Researcher: A lysine on a target loop sits between two antibody carboxylates and two aromatic rings. The target is UniProt F1RD40, and the binder is an antibody Fv, numbered sequentially along each chain.

Target: FNISVQSGYEAISQELCVVTCLKDLTSVVDIKTSSRPAMIGSLTDGSTETFWESGDEDKNKTKSITISCVKGINASYVSVHVDNSRDIGNKVTSMIFLCGKAVEDLCRIKQIDLDSRHMGWVTSELPGGDHHVIKIELKGPENTLRVRQVKVLGWKEGESIKIAGQISASVAQQKNCEA

Starting binder: VH: QVQLVQSGAEVKKPGASVKVSCKASGYTFTSYDINWVRQATGQGLEWMGWMNPYSGDTYYAQKFQGRVTMTRNTSISTAYMELSSLRSEDTAVYYCAREGWDYNYFDYWGQGTTVTVSS VL: QSVLTQPPSVSAAPGQKVTISCSGSSSNIGDNYVSWYQQLPGTAPKLLIYDNNKRPSGIPDRFSGSKSGTSATLGITGLQTGDEADYYCGTWDSSLEAGYVFGGGTKLTVL

Modeller: That lysine is K61, salt-bridged to heavy D33 and heavy E99. Binder residues carry the label heavy or light; all others are the target's. The structures and binding effects here are model predictions, and experiments might disagree.

Researcher: Is heavy S31→E/light S94→N/light E97→S expected to enhance or reduce affinity?

Modeller: It is expected to reduce it greatly. Only light S94 reaches the target beforehand, grazing D56 and E57. The variant has no reliable pose to explain the loss, so the starting design remains our template.

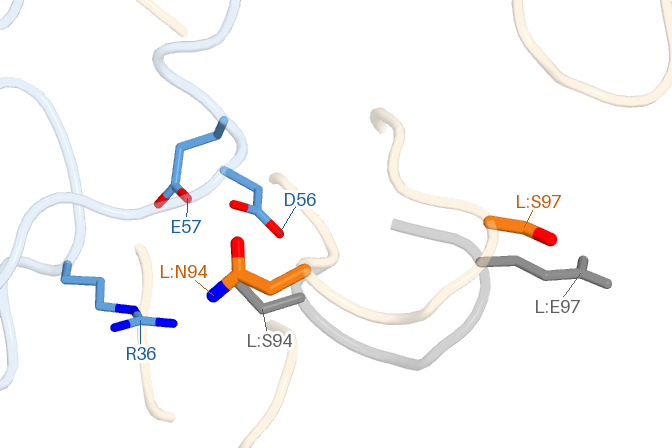
Light S94→N/light E97→S with R36, D56 and E57, showing old side chains in gray, new ones in orange and target residues in blue. Only one of the repeated predictions is pictured each time, with dashes for its possible hydrogen bonds; the text counts only contacts that most of the models share.

Researcher: Does heavy S31→D/heavy G100→R/light E97→S tighten or loosen the complex?

Modeller: It tightens the modelled complex and becomes the template. Of the three, only the arginine makes steady contact, resting against V103 and forming a backbone hydrogen bond to K61, which the glycine lacks. The pose also shifts, bringing K59 against heavy W50 and heavy E99, so credit cannot be assigned.

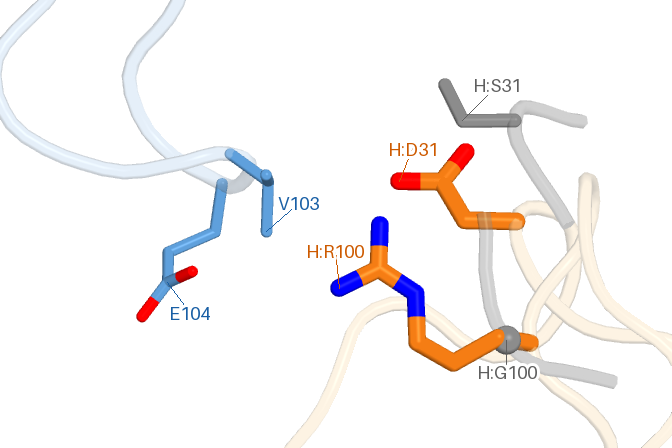
Heavy G100→R/heavy S31→D with target V103 and E104.

Researcher: Does heavy Y54→N/heavy R100→G/heavy Y105→W bind more tightly or more loosely than the template?

Modeller: Neither; predicted binding is similar, and the template stays. The arginine's contacts go, while heavy D102 gains a salt bridge to K32, perhaps compensating. The new tryptophan only brushes K32, and heavy position 54 has no lasting contact either way.

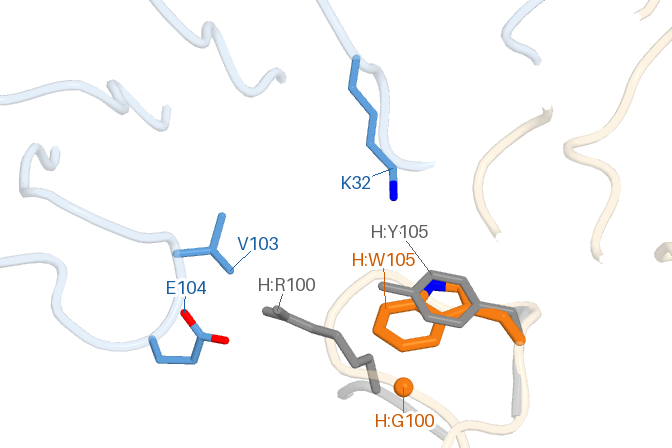
Heavy R100→G/heavy Y105→W with target K32, V103 and E104.

Researcher: Does heavy R100→G/heavy Y105→F make it bind better?

Modeller: Yes, predicted binding goes up, and both replacements are kept. The arginine's contacts again vanish, but heavy W101 gains a hydrogen bond to the V103 backbone, and the phenylalanine, unlike the tyrosine, grazes K32. Glycine's flexibility may help CDR-H3 settle, though the previous variant suggests this depends on its partners.

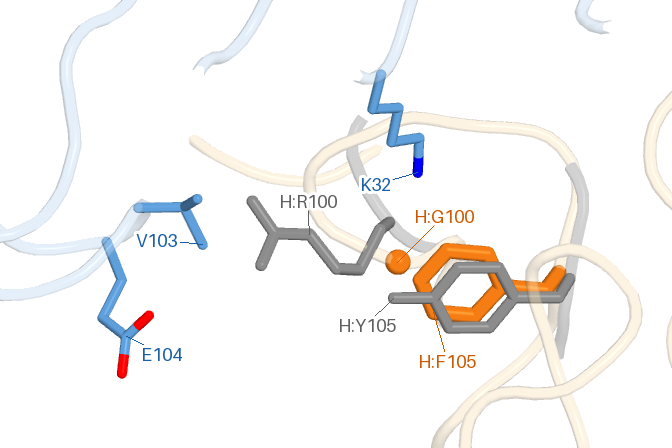
Heavy R100→G/heavy Y105→F with target K32, V103 and E104.

Researcher: Is heavy D31→K/heavy F105→Y/light D51→E likely to make the binder stickier?

Modeller: No, it is predicted to be far less sticky, and is dropped. Light D51 packs against K32 and pairs with its charge. Glutamate's extra length might spoil that fit, but with three replacements and no dependable pose, the cause stays open.

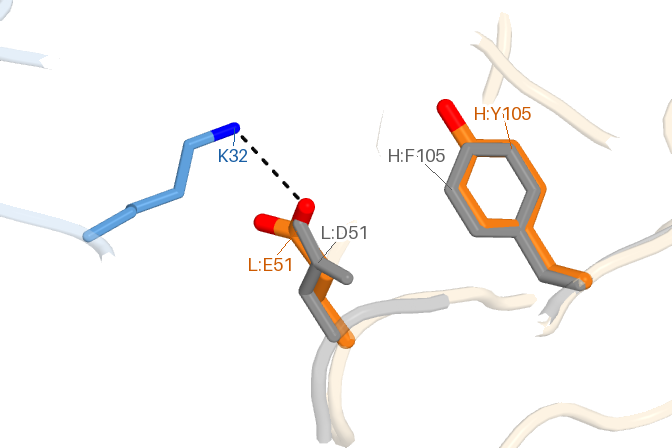
Light D51→E/heavy F105→Y with target K32.

Researcher: Does binding get worse or better with heavy F105→A/heavy Y108→I?

Modeller: Better, by prediction, making this the template. The phenylalanine's faint contact with K32 disappears, and neither new side chain engages the target. K61 trades its salt bridge with heavy D33 for a hydrogen bond with heavy N104, so the smaller residues may act by reshaping CDR-H3.

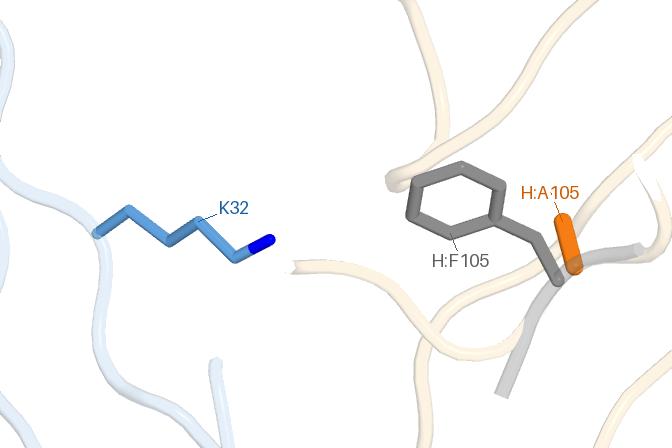
Heavy F105→A with target K32.

Researcher: Is heavy Y103→F/heavy A105→Y/heavy I108→Y expected to enhance or reduce affinity?

Modeller: It is expected to reduce it sharply, so the template holds. Heavy Y103 skims K32 and K61, whereas the phenylalanine lies against S34 and K61. Heavy D102 gains a salt bridge to K32 but loses one to K135, and heavy N104 loses its bond to K61. Either the missing hydroxyl or the restored bulk could be responsible.

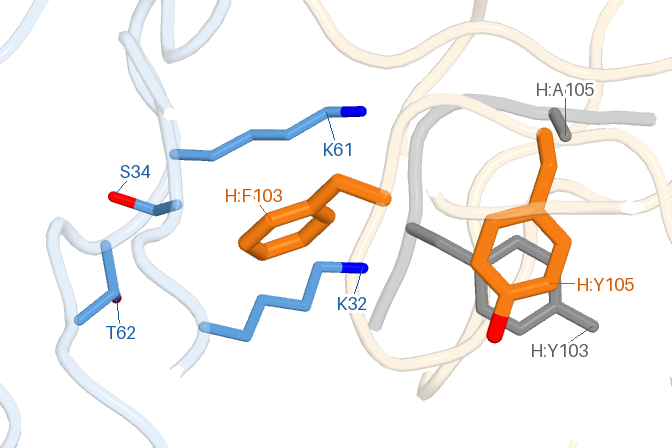
Heavy Y103→F/heavy A105→Y with target K32, S34, K61 and T62.

Researcher: Does heavy W101→F/light S35→H tighten or loosen the complex?

Modeller: Neither; the modelled complex is about as tight, and the template stays. The phenylalanine covers V103 and E104 as the tryptophan does, suggesting a smaller ring suffices. Light position 35 makes no steady contact before or after.

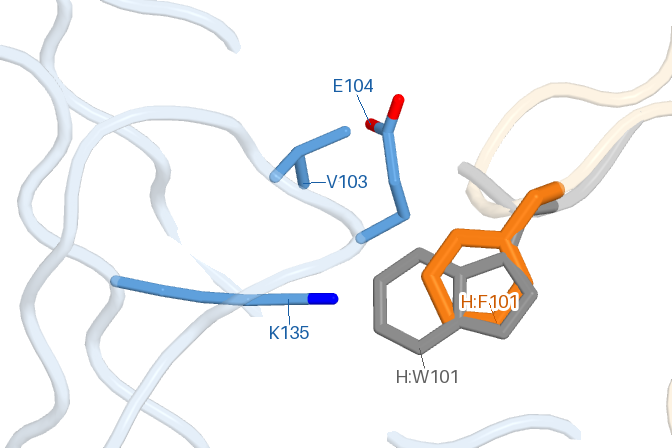
Heavy W101→F with target V103, E104 and K135.

Researcher: Does heavy W101→Y/light S35→H bind more tightly or more loosely?

Modeller: It is predicted to bind about as well, and is not kept. The tryptophan's packing gives way to glancing contacts with K61 and V103, while heavy G100 gains a backbone hydrogen bond to K61, possibly offsetting that.

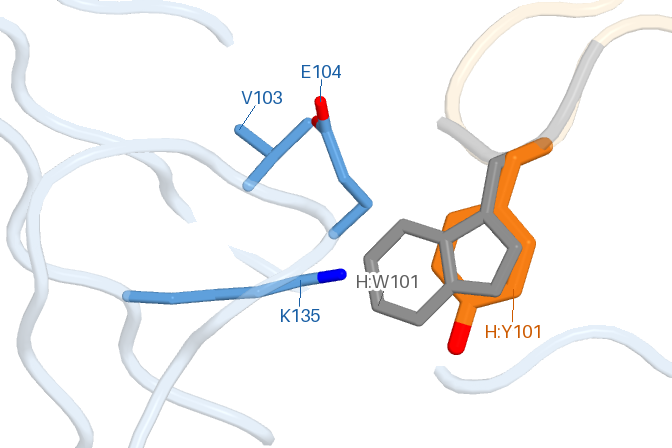
Heavy W101→Y with target V103, E104 and K135.

Researcher: Does heavy E99→Y/light D31→Y/light A98→H make it bind better?

Modeller: No, predicted binding is far worse, and the template stands. Heavy E99 bridges K59 and K61, light D31 lies near R36, and light A98 grazes D56. Removing two acids that face basic residues plausibly hurts, but no trustworthy pose emerges to confirm it.

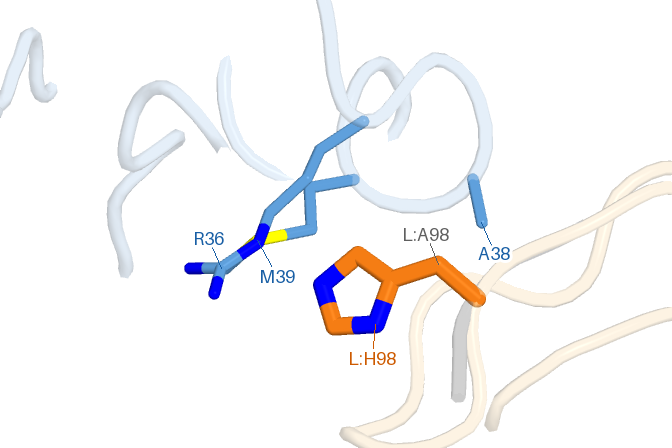
Light A98→H with target R36, A38 and M39, the old binder laid onto the new pose.

Researcher: Is heavy Y59→W/heavy A105→Y/heavy I108→Y likely to make it stickier?

Modeller: No, it is predicted to be less sticky, and is set aside. None of these positions holds the target before or after, yet heavy N104 again loses its bond to K61. Both variants restoring this tyrosine pair fare worse, suggesting that its bulk disturbs the loop.

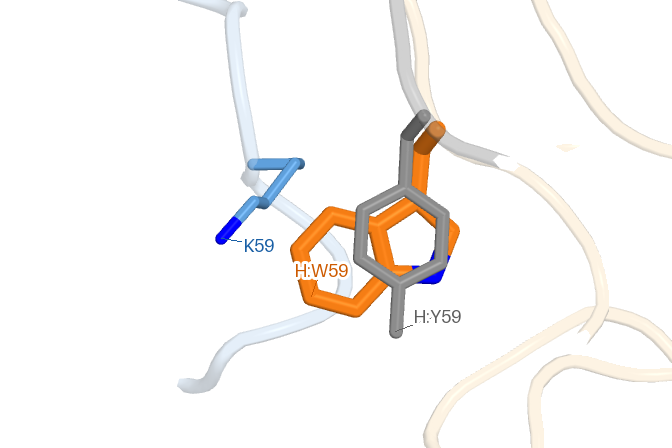
Heavy Y59→W with target K59.

Researcher: Does binding get worse or better with heavy W101→F/light N32→K?

Modeller: Better, according to the model, and this becomes the template. Light N32 merely rests against E57; the lysine keeps that contact and adds salt bridges to D56 and E57, despite the positive R36 nearby, which now pairs with light D31. The phenylalanine touches the target less than the tryptophan does. The lysine seems the likelier contributor, though it never appears alone.

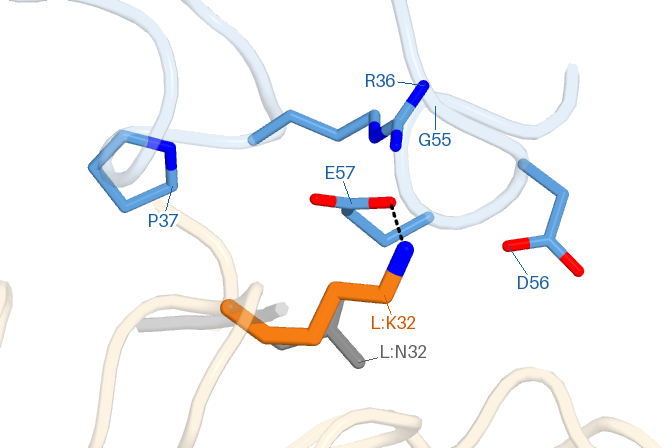
Light N32→K with target R36, D56 and E57.

Researcher: Is heavy F101→Y/heavy N104→P expected to enhance or reduce affinity?

Modeller: It is expected to do neither, leaving the template unchanged. Both rings only skim K61 and V103, with the tyrosine also reaching K135. The proline gives up the asparagine's faint contacts with E57 and K59, which apparently matter little.

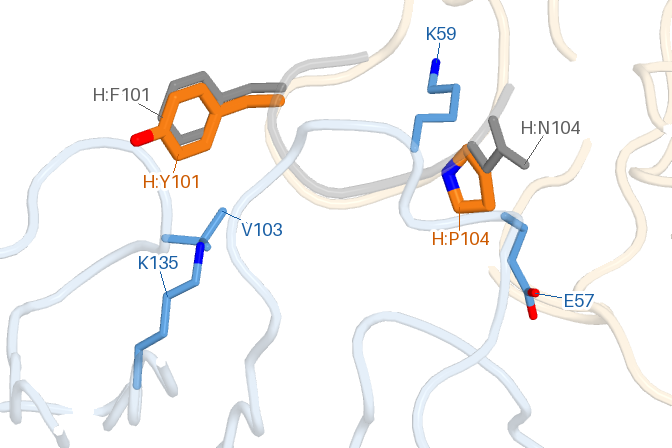
Heavy F101→Y/heavy N104→P with target E57, K59, V103 and K135.

Researcher: Does heavy N104→P/light S35→H/light Y100→I tighten or loosen the complex?

Modeller: Neither in the model, so the template remains. The proline brushes K61 instead of E57 and K59, and neither light position engages the target. K59 loses its salt bridges to heavy D33 and heavy E99, perhaps balanced by new aromatic packing against K59, K61 and E104.

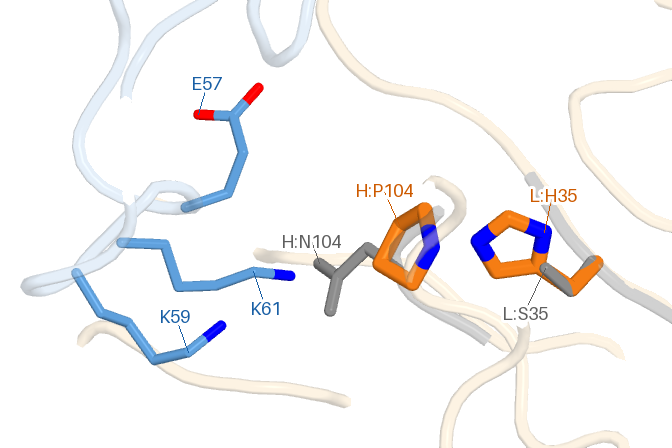
Heavy N104→P/light S35→H with target E57, K59 and K61.

Researcher: Which design is best overall?

Modeller: The one carrying heavy S31→D/heavy W101→F/heavy Y105→A/heavy Y108→I/light N32→K/light E97→S. It is predicted to bind far better than the start, with a confidently modelled interface.

Final binder: VH: QVQLVQSGAEVKKPGASVKVSCKASGYTFTDYDINWVRQATGQGLEWMGWMNPYSGDTYYAQKFQGRVTMTRNTSISTAYMELSSLRSEDTAVYYCAREGFDYNAFDIWGQGTTVTVSS VL: QSVLTQPPSVSAAPGQKVTISCSGSSSNIGDKYVSWYQQLPGTAPKLLIYDNNKRPSGIPDRFSGSKSGTSATLGITGLQTGDEADYYCGTWDSSLSAGYVFGGGTKLTVL

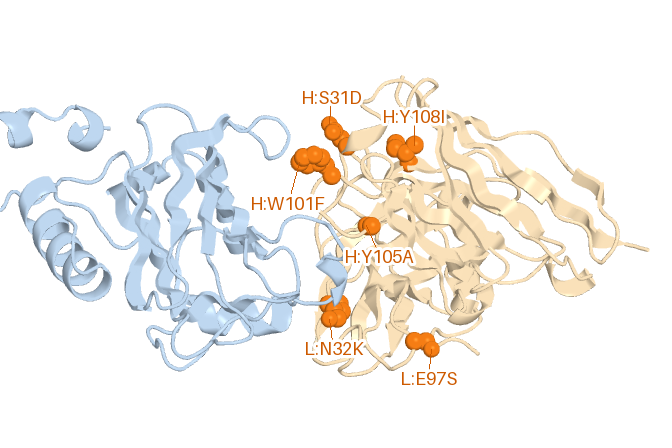
The whole final complex, with the target pale blue, the binder pale orange and side chains that differ from the start as orange spheres.

Researcher: What does this target want from a binder?

Modeller: The predictions favor matched charges. Acids meet the target's basic residues: heavy E99 at K59 and K61, heavy D33 at K59, heavy D102 at K135, light D51 at K32 and light D31 at R36. Lysines meet its acids: light K32 at D56 and E57, and light K54 at D30. Heavy W50, light Y33 and light W92 supply aromatic packing around these pairs.

In CDR-H3, the predictions favor heavy A105 with heavy I108, and tolerate several aromatics at heavy position 101. They argue against restoring the tyrosine pair and, less certainly because those replacements come bundled, against altering heavy E99, heavy Y103, light D31 or light D51.